The target is glutathione S-transferase GST-6.0, from Pseudomonadota.

Target sequence: MATDRRVTFFHAPNTRSSGVLVLLEELQAEYDLHLLRFATGEQRGSDYLDVNPMGKVPAIRHGDAVITEQAAVYMYLAELYPEQSLAPPPGDPRRGPYLRWMVYYGSCVEPAVVDKSLGRDGAERSRSPYGDYESVIWTIDRHWAQNPGPWWLGESFTAADALWGNAMHFLTHFKLIPPTPAITAYVTRFRERESVARALARDAEFARQLSG

Starting nanobody, numbered sequentially along the chain: EVQLLESGGGEVQPGGSLRLSCAASGFTLSADFSSWYRQAPGKQREWVSTIWSDGITSYAESVKGRFTISRDNAKNTLYLQMSSLRAEDTAVYYCAKIPWRLSIDDFEFIGKLYWGQGTLVTVKP

Predicted structure:
């Protein structure tokens, strides 16, 4: 029996959940939209906390299942559309690296960047489960030295690029990570994709709806 | 106090050219990117082009090769150079800017969208 792939997407325009719009465009997915008004604190209201107790976006609902954490959202969505080939399947030699990079951003990069931004730099690597800022930067630089692209896992765009392209754009924009030549070229390629342009257009319309 | 004002619209023959301008005032923060949108009669507003704060540009497929987005930071003005205009380019053109901020406590990037009032471009049949 075919499974209905339509999800409800919990989204706030012009936030980190905008990267999921890029993925939805690449998947040519149909979805129902639930817009959250961050300006009025809706993400902290009891109705949304029943969906995601962390009060964060993105989140999706698929039937009775609720999927939170952005990496899980990206991976779940990409697997709903296997014909689009945006998630390396089990048995693919790229599967391990794909899973590693999907998890790595939230488990290591953001914590290290947040610590540096809050003046918590100087923690010893042995006392930090996510390493430190310098280890994270070195890991990203080494990745690009060993993988010339054009995309995060090689020649094909995957859900990893919807996550990492958006992340690299904002982290470099706010000067939270160094904009090395490799990262700059990657962000440029990412921004030039039609799916990114379409996601921007949808977000502008969604933001206008919230103003009205 | 934030204001975006488009100008440069008008009537033009097919194949003609126009240059749109968007003057911005009241901004205290740099926008991450600036964009042009358009809205034809009876249609939803659609994206046309974006220029990012670092100068990278992107275009809707329908306008690639015909439209060029640019800006003058000293004048705080966004431009859209339109050439090879077609009847389907008839629309009200809007500029939009999204200044971004970092909410460090939430580690969240938050954009606030500002629109201009629009300028009408009419390409004669």
């Amino acid at each position: 029996m075919a499974t209905d792939r339509r999800v409800t997407f919990f989204h706030a325009p012009n936030t980190r959940s905008s990267g999921v719009l890029v993925l939805l465009e690449e998947l040519q997915a149909e979805y129902d939209l639930h817009l959250l008004r961050f300006a009025t604190g809706e993400q902290r209201g009891s109705d949304y906390l029943d969906v995601n107790p962390m009060g964060k976006v993105p989140a999706i609902r698929h039937g009775d299942a609720v999927i939170t954490e952005q990496a899980a959202v990206y991976m779940y969505l990409a697997e709903l559309y296997p014909e689009q080939s945006l998630a390396p399947p089990p048995g693919d030699p790229r599967r391990g690296p794909y899973l590693r990079w999907m998890v790595y951003y939230g488990s290591c990069v953001e914590p290290a960047v947040v610590d540096k931004s809050l003046g918590r730099d100087g923690a010893e690597r042995s006392r930090s489960p996510y390493g430190d800022y310098e280890s994270v930067i070195w890991t990203i630089d080494r990745h690009w030295a060993q993988n010339p692209g054009p995309w995060w896992l090689g020649e094909s765009f995957t859900a990893a690029d919807a996550l990492w392209g958006n992340a690299m754009h904002f982290l470099t924009h706010f000067k939270l990570i160094p904009p090395t030549p490799a990262i700059t070229a990657y962000v440029t390629r990412f921004r030039e994709r039609e799916s990114v342009a379409r996601a921007l257009a949808r977000d502008a319309e969604f933001a206008r709806q919230l103003s009205g | 106090e934030v204001q975006l004002l488009e100008s440069g619209g008008g009537e033009v023959q097919p194949g003609g050219s126009l240059r749109l301008s968007c003057a911005a005032s009241g901004f205290t923060l740099s926008a991450d990117f600036s964009s042009w949108y358009r809205q034809a009669p009876g249609k939803q507003r659609e994206w046309v082009s974006t220029i990012w704060s670092d100068g990278i540009t992107s275009y809707a497929e329908s306008v690639k090769g015909r439209f060029t987005i640019s800006r003058d930071n000293a004048k705080n003005t966004l431009y859209l150079q339109m050439s090879s205009l077609r009847a389907e380019d008839t629309a009200v053109y809007y500029c939009a800017k999204i200044p971004w901020r970092l909410s460090i406590d939430d580690f969240e990037f938050i954009g606030k969208l500002y629109w201009g009032q629009g300028t009408l471009v009419t390409v004669k049949p």

Nothing here is measured in a lab: every structure and every effect is a computed prediction.

The first design makes two mutations in the binder's CDR2 loop, S to D at position 53 and I to V at position 56. S53 has no lasting contact with the target, while I56 rests against the target's T188. The pair is worth a look, because it greatly improves predicted binding over the starting design.

D53 now forms a salt bridge with the target's R191, and V56 sits against R191 and neighboring E192. The binder's D54, already paired with that arginine, also packs against it and gains a hydrogen bond to the target's T188. More negative charge around R191 plausibly helps, though neither mutation is tested alone. Both carry forward into the reference, the best design so far and the base for the next mutations.

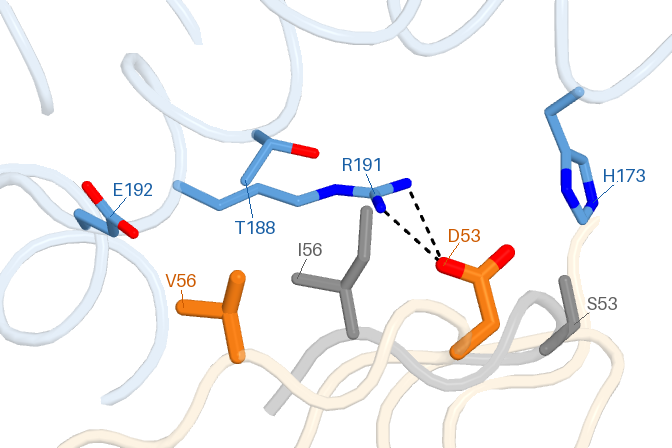
S to D at position 53 and I to V at position 56, with old side chains in gray, new ones in orange and the target's H173, T188, R191 and E192 in blue. These views use one predicted model apiece and draw its polar contacts as dashes; the text goes by what most predictions agree on, which may be fewer bonds.

Next comes G to Y at position 111, in CDR3, where the glycine's backbone hydrogen-bonds to the backbone of the target's N14. What this mutation does, basically, is sharply reduce predicted binding. The binder can no longer be placed reliably, so there are no new contacts to read. A backbone pairing brings two chains close together, and there may be no room for a tyrosine ring.

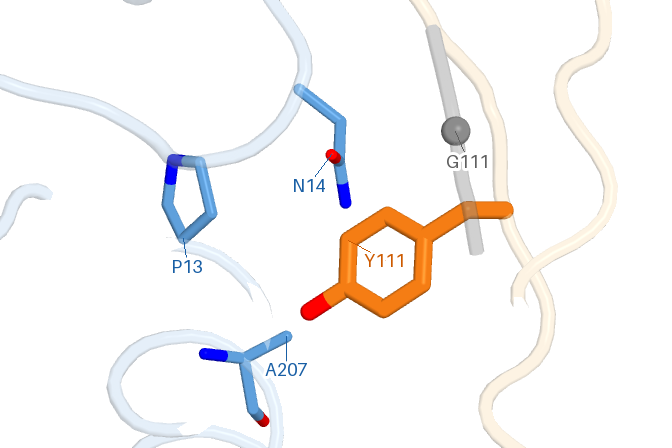
G to Y at position 111, shown with the target's P13, N14 and A207.

Back in CDR2, W to F at position 52 changes a residue that lies against the target's H169, R191 and L200. With this mutation, the binder is predicted to grip the target far worse than the reference does. No trustworthy bound arrangement emerges. Phenylalanine is still aromatic, but its single ring may be too small to span the surface that tryptophan covers.

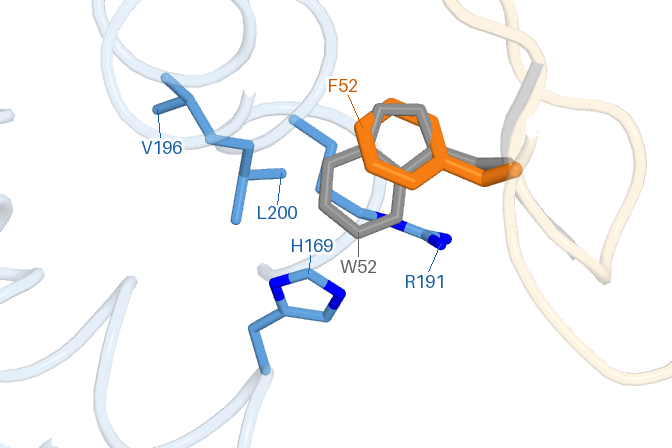
W to F at position 52, among the target's H169, R191, V196 and L200.

W to S at position 52 puts a small polar side chain in that same spot beside the target's H169, R191 and L200. The modelled interaction between the target and this variant suffers badly, and again its placement is uncertain. Taken together, the two substitutions suggest that the site depends on tryptophan's broad ring system. The reference keeps W52.

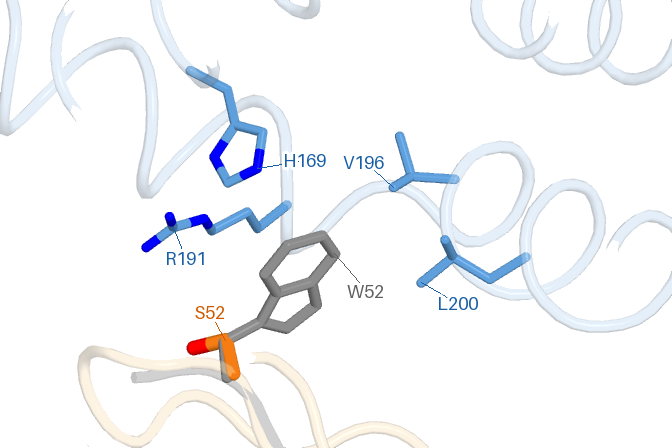
W to S at position 52, with the variant laid onto the reference's pose beside the target's H169, R191, V196 and L200.

R to E at position 101 reverses the charge of a CDR3 residue that only grazes the target's F174. When it is applied, predicted binding to the target strengthens. The glutamate also just grazes F174, so the contacts don't explain the gain, although a longer-range electrostatic effect is possible. E101 joins D53 and V56 in the reference.

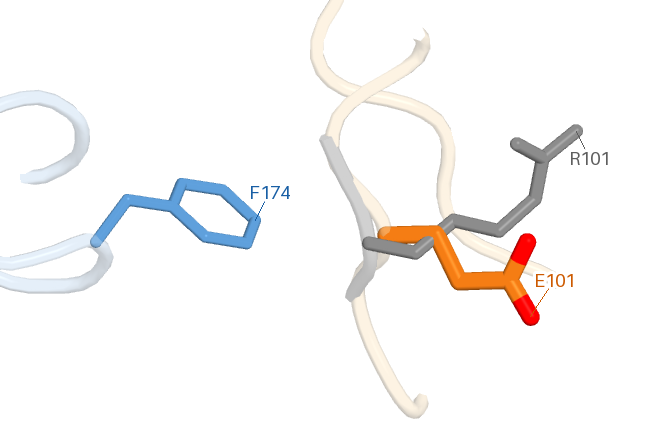
R to E at position 101, near the target's F174.

Close by in the loop, P to V at position 99 replaces a residue with no consistent hold on the target. If this mutation is made, the binder is expected to bind the target better.

The valine makes no regular contact either, but its surroundings shift. The target's H173 gains a hydrogen bond from the binder's D32 and packing from its W100, while the binder's L113 leaves the target's A207. Proline restricts the backbone, so removing it may let CDR3 settle more comfortably. V99 carries forward into the reference.

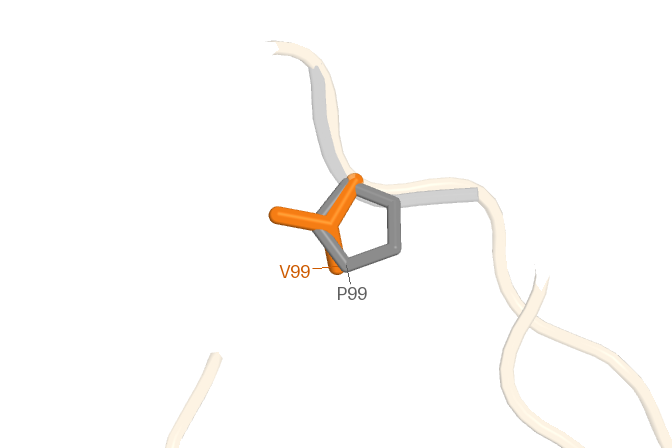
P to V at position 99, with no target residue close enough to be drawn.

W to L at position 100 alters the next CDR3 residue, whose rings touch the target's N14, F170, H173 and F174. This mutation deserves a look, because it severely impairs predicted binding.

Leucine keeps the contacts with F170, H173 and F174 but no longer reaches N14. Elsewhere, the binder's D32 loses its hydrogen bond to the target's H169, and its I104 and F107 come away from the target's L118 and V113, respectively. Tryptophan probably bridges the helix and the N14 loop in a way that steadies nearby contacts too. W100 stays.

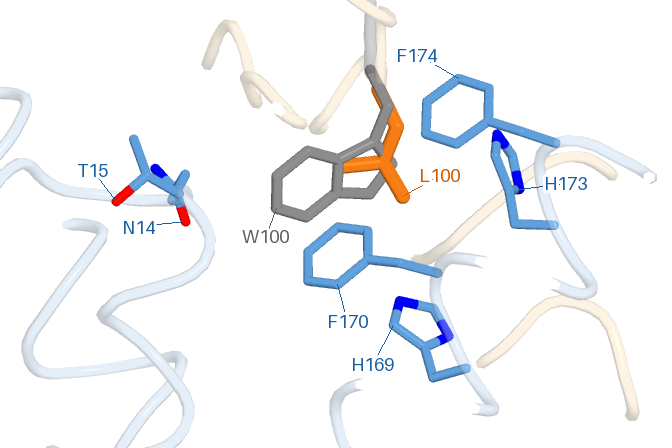
W to L at position 100, with the target's N14, T15, H169, F170, H173 and F174.

Another design combines D to S at position 54 with F to I at position 107. D54 bonds to the target's T188 and R191. F107, in CDR3, nestles among the target's E110, V113, V114, L171 and L176 and makes a backbone hydrogen bond to its R16. What the pair does, basically, is cut predicted binding steeply.

S54 loses the salt bridge and only skims the target's T188 and E192. I107 keeps the backbone bond but packs against V114 alone. The binder's D32 also abandons the target's H169 and H173 for R191. A lost charge pair and an underfilled hydrophobic pocket are both plausible causes, and this design can't separate them.

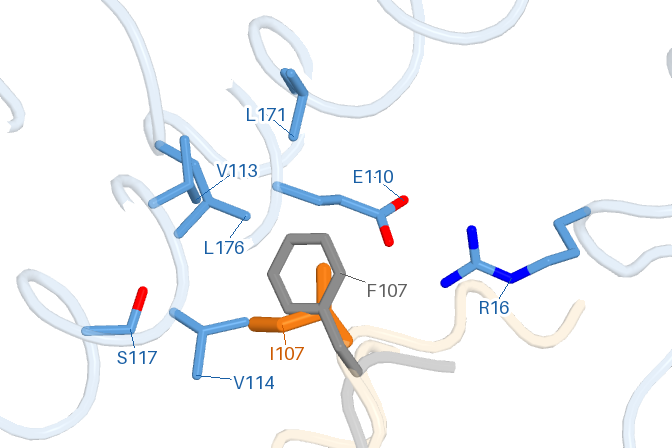
F to I at position 107, surrounded by the target's R16, E110, V113, V114, S117, L171 and L176.

D to Q at position 32 comes together with D to E at position 106. D32, in CDR1, hydrogen-bonds to the target's H169 and H173, and D106, in CDR3, has a backbone hydrogen bond to the target's K56. With these mutations, the binder's computed grip on the target is far worse.

E106 keeps its backbone bond and even adds a salt bridge to the target's R44. But Q32 loses the hydrogen bond to H173, and the binder's I98 and W100 slip off the target's N14 and H173, respectively. Disruption around the histidines may outweigh the new salt bridge, though either mutation could be responsible.

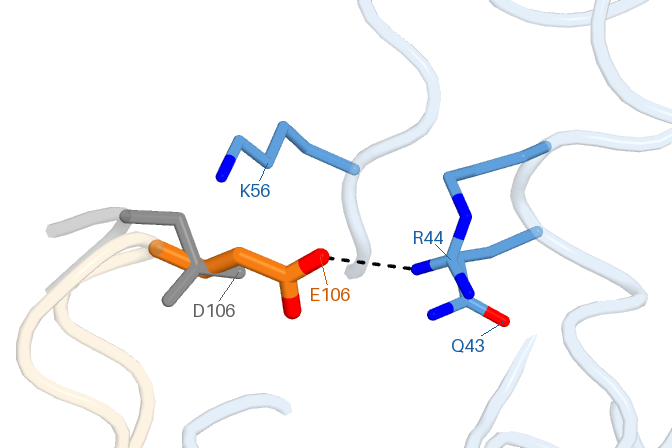
D to E at position 106, beside the target's Q43, R44 and K56.

D to A at position 32 changes the partner of the target's H169 and H173 on its own. The predicted interaction between the target and this variant suffers heavily. Alanine hardly reaches either histidine, and CDR2 rearranges: the binder's D53 picks up a hydrogen bond to H173, while its D54 loses the one to the target's T188. This suggests that the aspartate's hydrogen bonds help hold the binder in register. D32 remains in the reference.

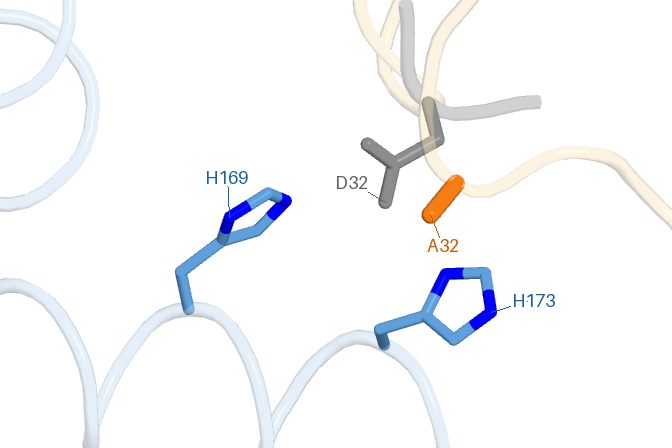
D to A at position 32, next to the target's H169 and H173.

E to D at position 101 shortens the acidic side chain that brushes the target's F174. When it is applied, predicted binding persists about unchanged. Aspartate makes the same glancing contact. Since the two acids perform alike and arginine does less well, charge may matter more than reach here. The reference keeps E101.

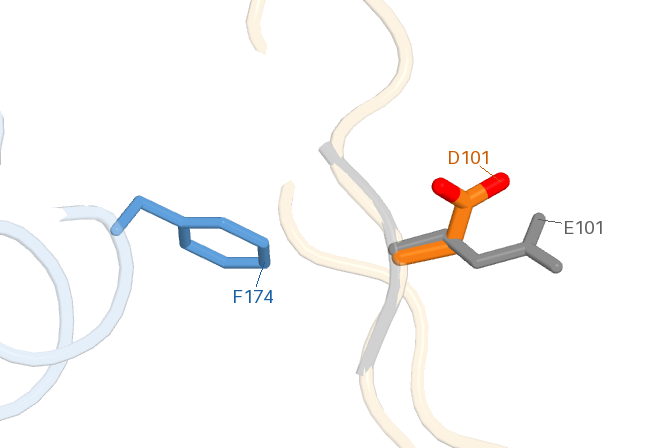
E to D at position 101, alongside the target's F174.

Within CDR3, I to P at position 104 is paired with G to S at position 111. I104 leans on the target's S117 and L118, and G111 makes the backbone bond to the target's N14. If both mutations are made, the binder is expected to bind far worse. There is no dependable complex to inspect. Proline might distort the loop, and even serine might crowd the glycine's spot, but their effects can't be told apart.

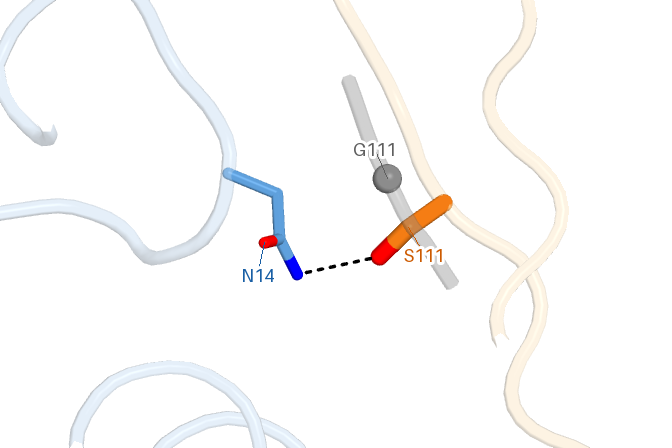
G to S at position 111, by the target's N14.

I to Y at position 104 and G to V at position 111 revisit the same contacts with the target's S117, L118 and N14. The combination is worth a look, because it greatly impairs modelled binding. Once more, the binder finds no convincing placement. Every design that replaces G111 fares this way, which fits a need for glycine's small size or backbone freedom and leaves the tolerance of position 104 unknown.

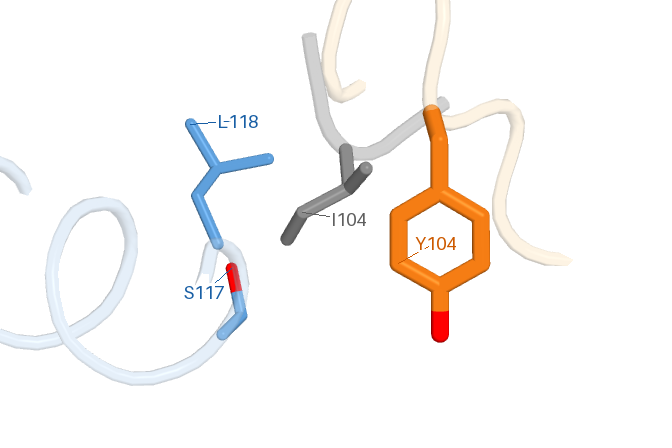
I to Y at position 104, with the target's S117 and L118.

The next design has V to D at position 56 and I to T at position 110. V56 lies against the target's R191 and E192, while I110, in CDR3, has only a faint contact with the target's N14. What these mutations do, basically, is reduce predicted binding by a wide margin.

D56 forms a salt bridge with R191, and T110 remains marginal. However, the binder's D32 loses its hydrogen bond to the target's H169 and its packing on H173, and the binder's W52 shifts from the target's L200 to V196. Another acid crowding around R191 may pull the binder out of position, though the threonine could contribute too. Neither mutation is kept.

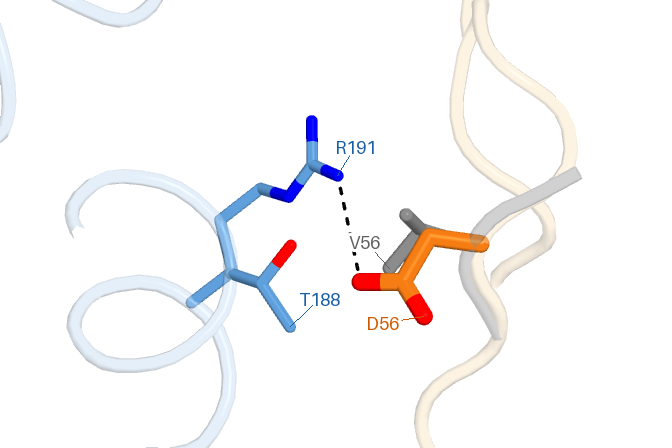
V to D at position 56, with the reference binder laid onto the new pose near the target's T188 and R191.

F to I at position 109 changes a CDR3 residue that rests on the target's F170 and F174. With this mutation, the binder is predicted to grip the target about the same. Isoleucine touches both rings, with small adjustments nearby, such as the binder's I104 gaining the target's V114 and its F107 losing the target's V113. A bulky hydrophobic side chain seems to be enough here, aromatic or not. The reference retains F109.

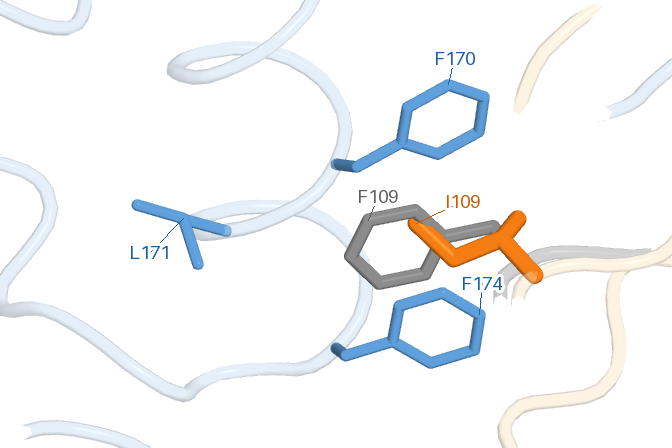
F to I at position 109, beside the target's F170, L171 and F174.

D to E at position 32 is combined with F to Y at position 109. D32 bonds to the target's H169 and H173, and F109 sits on the target's F170 and F174. The computed interaction between the target and this variant suffers, though less than with the other designs that replace D32.

E32 packs against both histidines but hydrogen-bonds only to H169. Y109 keeps its aromatic partners and also touches the target's R16. Every replacement at position 32 loses that residue's hydrogen bond to H173, making it a likely cause, but an effect of the tyrosine can't be excluded. The reference stands.

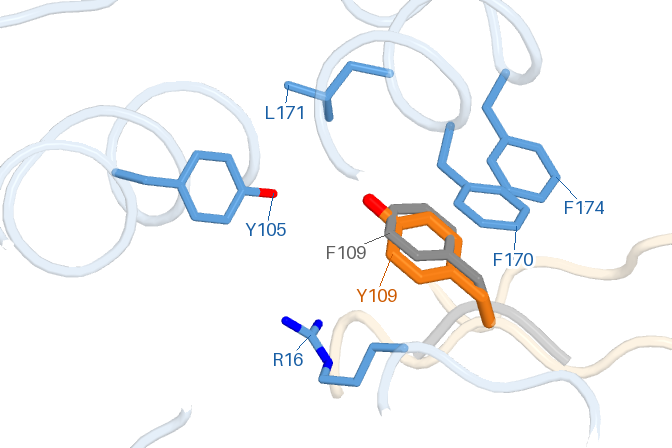
F to Y at position 109, among the target's R16, Y105, F170, L171 and F174.

The best design overall carries S to D at position 53, I to V at position 56, P to V at position 99 and R to E at position 101. Its interface is modelled with confidence, and it is predicted to bind far better than the starting nanobody.

Its sequence: EVQLLESGGGEVQPGGSLRLSCAASGFTLSADFSSWYRQAPGKQREWVSTIWDDGVTSYAESVKGRFTISRDNAKNTLYLQMSSLRAEDTAVYYCAKIVWELSIDDFEFIGKLYWGQGTLVTVKP

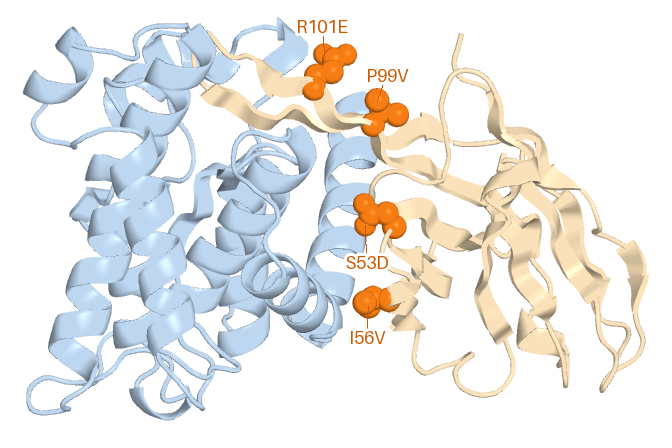
The whole final complex, with the target in pale blue, the binder in pale orange and the side chains that differ from the start as orange spheres.

Against this target, the predictions favor a binder with large aromatic anchors. W52 covers the target's H169, R191 and L200, and W100 spans from the target's N14 to F170, H173 and F174. F107 fills the pocket by the target's V113, V114 and L171, and probably matters too, although it is never changed alone. Position 109 accepts either phenylalanine or isoleucine.

On the polar side, they favor aspartate at position 32 for the target's H169 and H173, and aspartates at 53 and 54 around its R191, with a small hydrophobic residue at 56. CDR3 does best with glycine at 111, valine over proline at 99 and an acid over arginine at 101. They argue against shrinking the tryptophans, putting a side chain at 111, or accepting an extra salt bridge at the cost of D32's hold on the histidines.